Shaping a minibinder against a serralysin C-terminal domain

How can a small protein pair with an exposed strand edge while suiting the aromatic, aliphatic and charged side chains around it? That is the problem posed by the target, a peptidase M10 serralysin C-terminal domain-containing protein from Oscillatoriaceae.

Target sequence: MTVGHAKSERVFGAEGADRFFVTSGGNNIMTGGAGADQFWIASAEIPDSANIITDFFSGEDVIGIAGLGIGFDDLTITDGDLGAVISANGSDLAIVTNLSADLVANQDYFVFV

Starting binder, 74 residues: DKNYSLINIAVPSKYKKLLEYIKKTAREKGMEAVLYKDDNYILRIRVLKSEADEMEKFIIKAIIAFLAYLRSLQ

Structure prediction before any mutation:
Amino acid sequence: MTVGHAKSERVFGAEGADRFFVTSGGNNIMTGGAGADQFWIASAEIPDSANIITDFFSGEDVIGIAGLGIGFDDLTITDGDLGAVISANGSDLAIVTNLSADLVANQDYFVFV
Amino acid sequence: DKNYSLINIAVPSKYKKLLEYIKKTAREKGMEAVLYKDDNYILRIRVLKSEADEMEKFIIKAIIAFLAYLRSLQ
Repeated sequence: MTVGHAKSERVFGAEGADRFFVTSGGNNIMTGGAGADQFWIASAEIPDSANIITDFFSGEDVIGIAGLGIGFDDLTITDGDLGAVISANGSDLAIVTNLSADLVANQDYFVFV
Repeated sequence: DKNYSLINIAVPSKYKKLLEYIKKTAREKGMEAVLYKDDNYILRIRVLKSEADEMEKFIIKAIIAFLAYLRSLQ
């Protein structure tokens, strides 16, 4: 069956610590697996649609945001239908499907460059 | 493998040249790097854990510089 392209890309980690980088476009589904993973959900541009993190592990994984000139206080983190929604300036950057907003809203989980 | 990390970079098709540049650099450093197209372009790099932080910094700078260059063409 042909799945509608441009809707999502599925990207899987392998053994160990993995790092994921997405640019504009969005709808990329990232599964890190075991290890201390990094999910760079926005780099220099706001994605057209939220990217999806399926398995964020508190105290191990981090979420990266690069080149936007923003910090943690610029984020809005709310509960949505699919999980915690991370937004900036009214645009959704990512959805963390395995956690509620209260569990994601911790500045220690974020790295800004 | 326990000594390696996997770097995945997914971009829309219009940014294929960014991934070609990163792939070239990774291969010049001796890394296994494969660029393929699914719905969009994906570059996968297998990197030694000891080299992953440096490669991450390079990738972030490359993405930022590439997008800044594209904006300058407006």

All structures and outcomes here are computed rather than measured, so real binding may differ. Each variant edits the binder, starting from the best design so far, and is judged against that design.

1. Problem: In the first strand, A10 makes only a backbone hydrogen bond to target F21. How would A10I change the interaction? Solution: It is predicted to strengthen it greatly. Isoleucine keeps that bond, adds one to target T23, and nestles against target E9, V11 and V22, probably filling space that alanine leaves empty. A10I is carried forward.

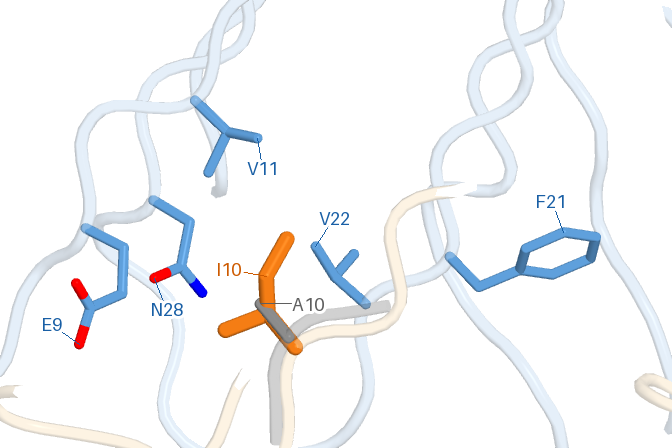
A10I (old side chain gray, new orange) with target E9, V11, F21 and V22 (blue). Here and below, any dashes link polar atoms that lie close in one sampled model; the discussion ignores those that don't recur across predictions.

2. Problem: In the second helix, A52 grazes target R19. Does A52F render the binder less effective? Solution: Yes, far less effective in the prediction. The ring lies against R19, which loses its salt bridge to binder D53, and binder I10 loses its bond to target T23. Crowding is a plausible cause.

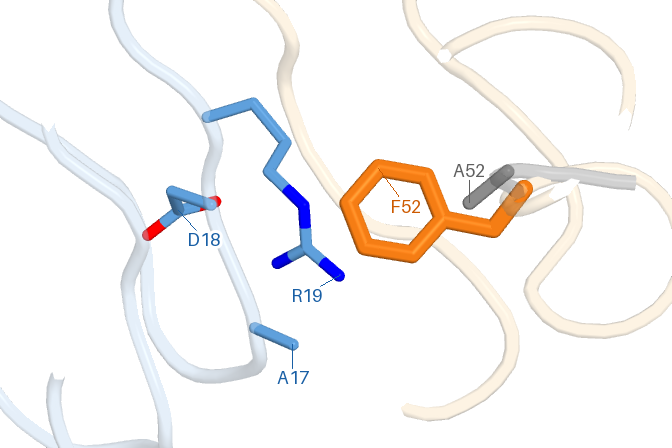
A52F with target A17, D18 and R19.

3. Problem: Does binding survive A52Y, at the same light contact with target R19, intact? Solution: No, predicted binding weakens sharply. Tyrosine also leans on R19, and the bond to target T23 again disappears. Both results suggest too little room for a ring.

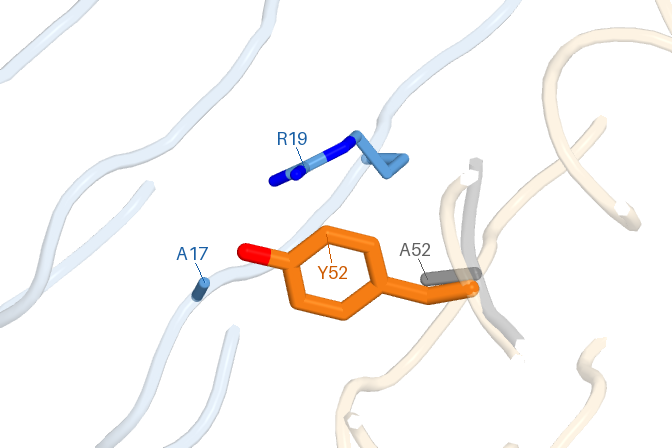
A52Y with target A17 and R19.

4. Problem: Helix residue E56 forms a salt bridge with target R19 and touches target F21 and W40. Would ordering E56T give a better binder? Solution: Yes, a better one is expected. Threonine hydrogen-bonds to R19 and still touches both rings, which may prefer a small, uncharged neighbor. E56T is carried forward.

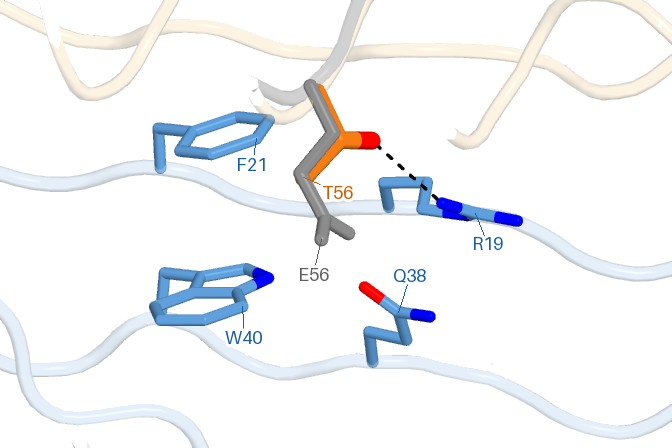
E56T with target R19, F21, Q38 and W40.

5. Problem: Strand residue N8 pairs with the backbone of target R19 and F21 and rests on target F20. Is N8D an upgrade? Solution: No, a large predicted downgrade. Aspartate keeps these contacts, so they do not explain the drop. Partly burying a charge beside F20 may be costly.

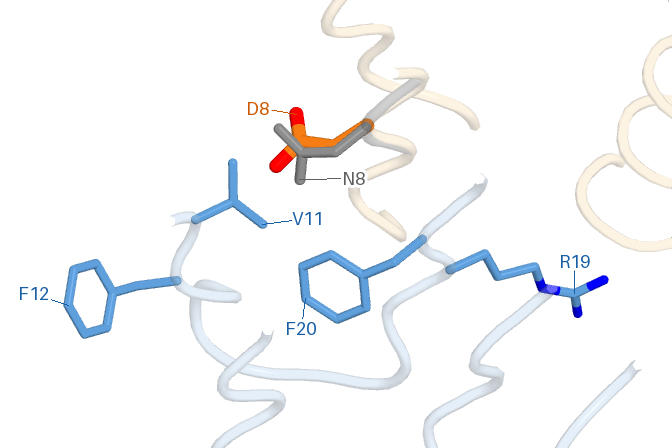
N8D with target V11, F12, R19 and F20.

6. Problem: Strand residue S5 hydrogen-bonds to the backbone of target A17. Is S5D deleterious to binding? Solution: No, it is computed to be neutral. Aspartate keeps the bond and adds a salt bridge to target R19, perhaps offset by binder L6 losing its bond to target D18. The design keeps S5.

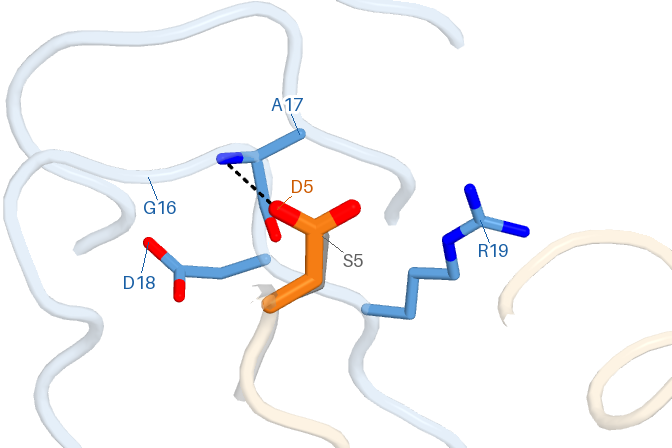
S5D with target A17, D18 and R19.

7. Problem: Loop residue P12 brushes target T23 and S24. How would P12L change the interaction? Solution: It would be expected to weaken it. The binder shifts, and leucine takes the place of binder I10 against target E9, V11 and V22. Proline, lacking a backbone NH, may help keep the strand pairing in register.

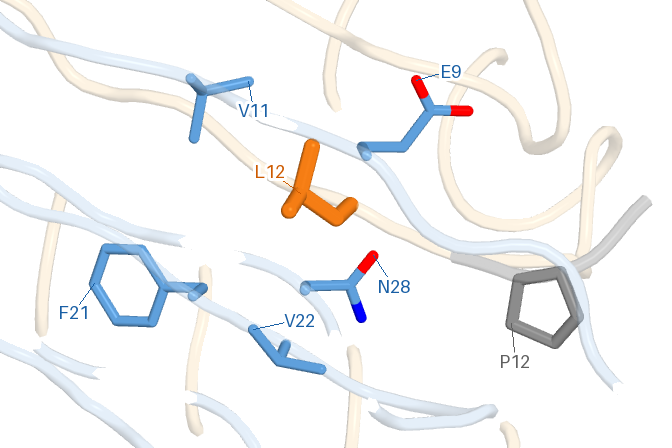
P12L with target E9, V11 and V22, the old binder overlaid on the new pose.

8. Problem: Strand residue L6 touches target G13 and bonds through its backbone to target D18 and R19. Does L6K render the binder less effective? Solution: No; it is modelled as equally effective. Lysine adds a salt bridge to D18 and hydrogen bonds to the backbone of target G13 and E15, perhaps only repaying the cost of shedding water. L6 stays.

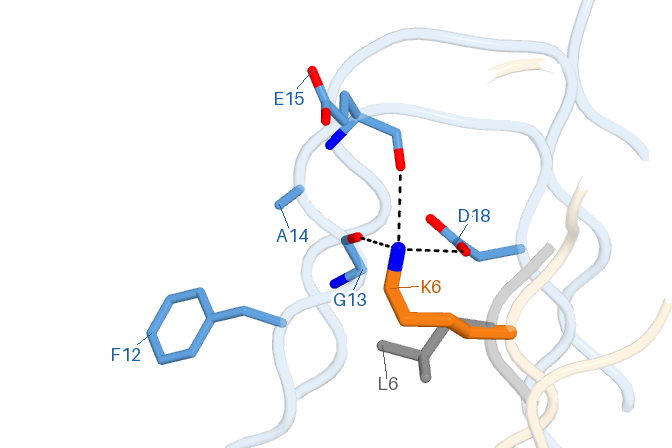
L6K with target G13, E15 and D18.

9. Problem: Does binding survive L6E, replacing that same leucine beside target G13 and D18, intact? Solution: No, it is predicted to weaken. The backbone bonds persist, but glutamate loses the G13 contact and brings negative charge near D18, which probably repels it.

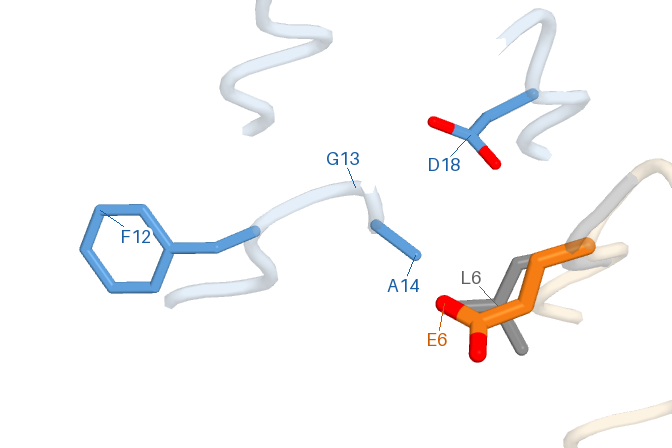
L6E with target G13, A14 and D18.

10. Problem: The binder's V11 ends the first strand, just reaching target T23. Would ordering V11H give a better binder? Solution: No, a far worse one is predicted. Histidine hydrogen-bonds to T23, but contacts elsewhere with target E45, S8 and R19 are lost. Valine's shape and preference for strands may matter more than the added bond.

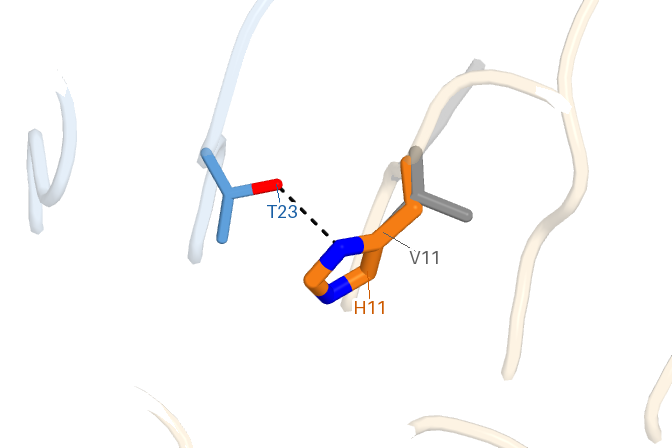
V11H with target T23.

11. Problem: S5 bonds to target A17, while helix residue L67 touches target A44 and E45. Is S5D/L67T an upgrade? Solution: Yes, a predicted upgrade. Aspartate forms a salt bridge with target R19, threonine keeps leucine's partners, and binder K14 gains a salt bridge to E45. S5D alone is neutral, so the benefit may come from a smaller, polar residue near E45 or from the combination. Both edits are carried forward.

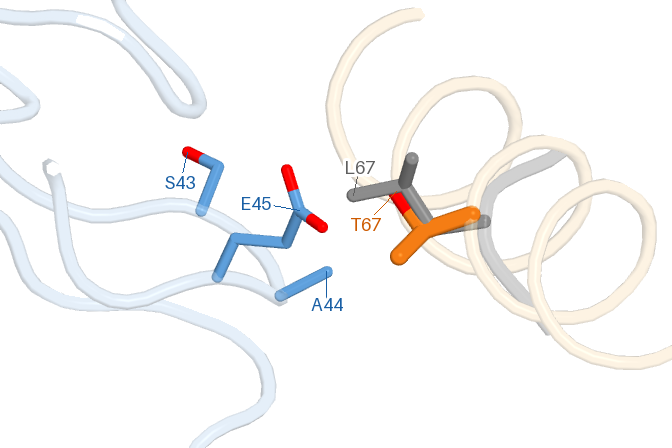
L67T with target S43, A44 and E45.

12. Problem: Strand residue I7 rests against target F21. Is I7R deleterious to binding? Solution: Yes, deleterious in the prediction. Arginine still reaches F21 but sits close to target R19, which loses its salt bridge to binder D5. Repulsion between the arginines is a likely cause.

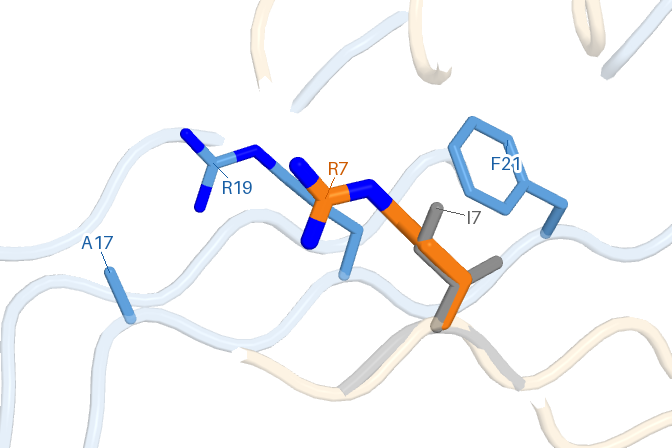
I7R with target A17, R19 and F21.

13. Problem: Loop residues D38 and D39 lie near the like-charged target E9, and D39 also contacts target K7 and S8. How would D38E/D39A change the interaction? Solution: It likely wouldn't change predicted binding. Alanine sheds both a repulsion and the S8 hydrogen bond, effects that may cancel, while glutamate remains near E9. Neither edit is kept.

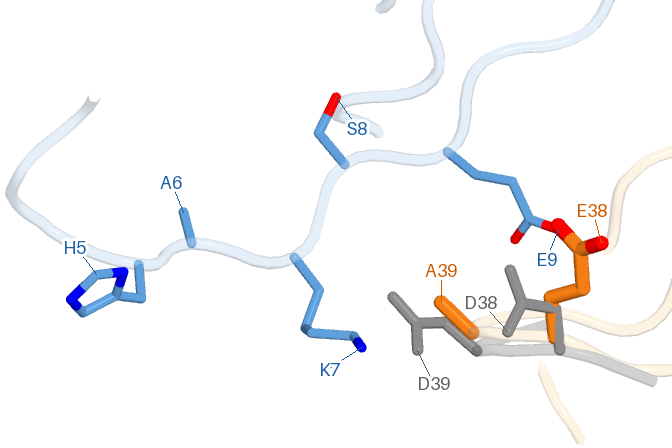
D38E/D39A with target K7, S8 and E9.

14. Problem: T56 hydrogen-bonds to target R19 and touches target F21 and W40. Does T56W render the binder less effective? Solution: Yes, predicted binding is far weaker. Tryptophan reaches target V113 but gives up the hydrogen bond, and binder I60 loses its own contact with V113. The bulky ring probably disturbs how the helix sits.

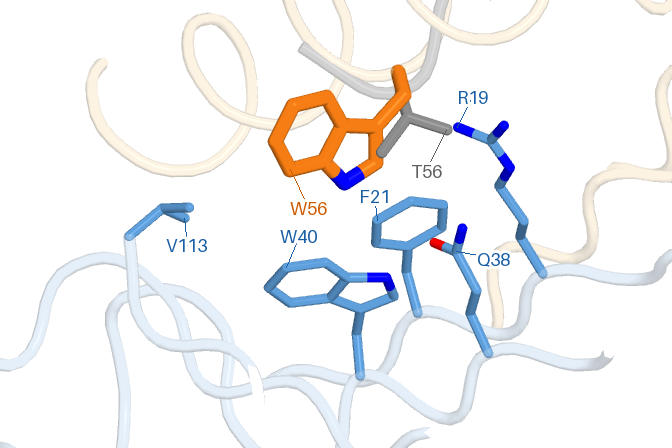
T56W with target R19, F21, W40 and V113.

15. Problem: Strand residue I9 touches target F21, and R44, in the third strand, bonds to the backbone of target F12. Does binding survive I9Y/R44W intact? Solution: No, modelled binding weakens. Tyrosine hydrogen-bonds to target R19, tryptophan only skims target F12 and A14, and the binder shifts, losing its D5 salt bridge. Added bulk at either position could be responsible.

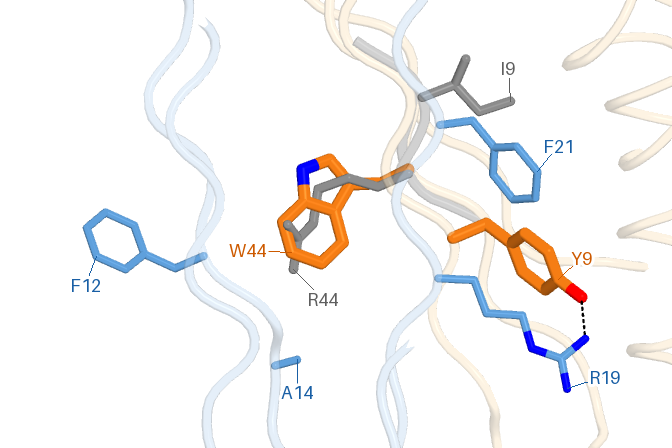
I9Y/R44W with target F12, A14, R19 and F21, the old binder overlaid on the new pose.

16. Problem: Loop residue N40 hydrogen-bonds to target E9, and helix residue D53 forms a salt bridge with target R19. Would ordering N40K/D53Y give a better binder? Solution: No, a worse one is expected. Lysine trades the side-chain bond to E9 for bonds to target K7, G26 and N28, while tyrosine finds no lasting partner. The two effects cannot be separated here.

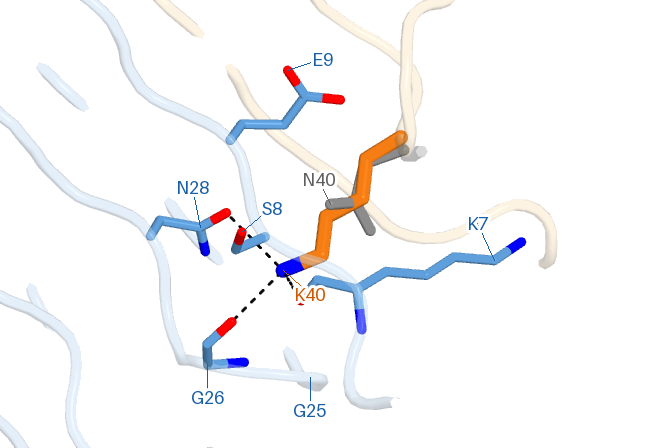
N40K with target K7, E9, G26 and N28.

17. Problem: D53 pairs with the charge of target R19. Is D53S an upgrade? Solution: No, more of a sidegrade in the prediction. Serine scarcely reaches R19, so this salt bridge seems dispensable, and its loss alone is unlikely to explain the results for A52F or N40K/D53Y. D53 stays.

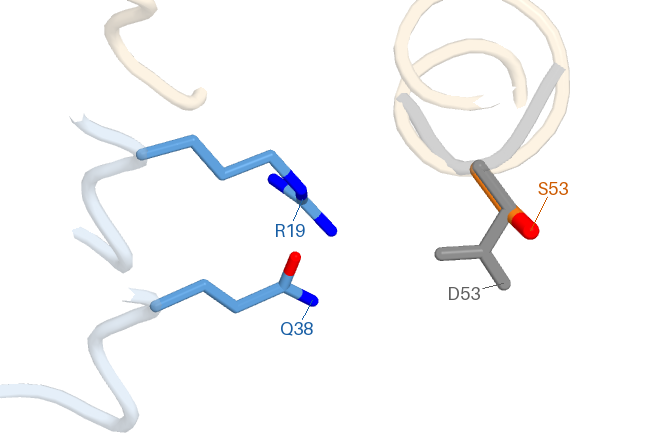
D53S with target R19 and Q38.

18. Problem: D39 contacts target K7, S8 and E9, while helix residue I60 touches target F21, W40 and V113. Is D39N/I60Y deleterious to binding? Solution: No, it is predicted to be neutral. Asparagine keeps the loop contacts without the charge, and tyrosine exchanges F21 for target A66. Both may be tolerated, or their effects may cancel. Neither is kept.

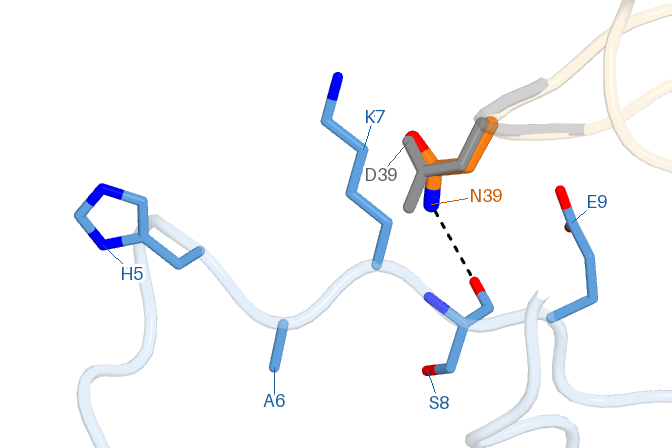
D39N with target K7, S8 and E9.

The best design overall is variant 11, carrying S5D/A10I/E56T/L67T. It is predicted to bind far better than the start, with a confidently modelled interface.

Final sequence: DKNYDLINIIVPSKYKKLLEYIKKTAREKGMEAVLYKDDNYILRIRVLKSEADEMTKFIIKAIIAFTAYLRSLQ

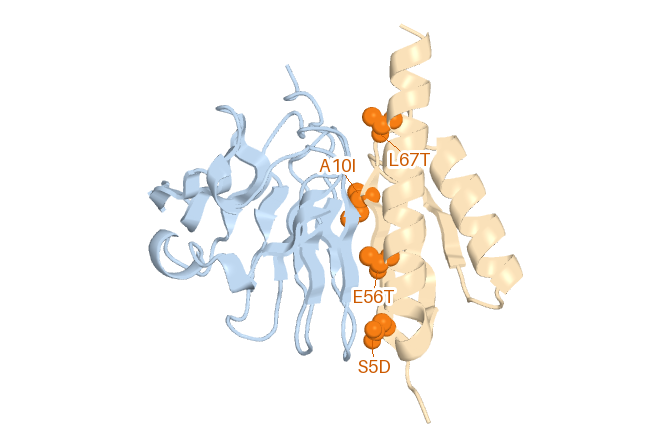
The final complex, with the target pale blue, the binder pale orange and the side chains that differ from the start as orange spheres.

The predictions favor a binder whose first strand pairs with target A17, R19 and F21 while its second helix covers target F21 and W40. On the binder's strand, they favor isoleucine at 10 to fill the space by target V11 and V22, neutral asparagine at 8, aliphatic residues at 7, 9 and 11, and proline just after, at 12. On the helix, they favor a small residue at 52, threonine at 56 and a nonpolar surface at 60, with threonine at 67 helping in company with aspartate at 5.

Individual salt bridges seem to count for less than fit. The predictions argue against aromatic rings at binder positions 52 and 56, histidine at 11, an acid at 8, and like charges facing each other: negative at 6 beside target D18, or positive at 7 beside target R19.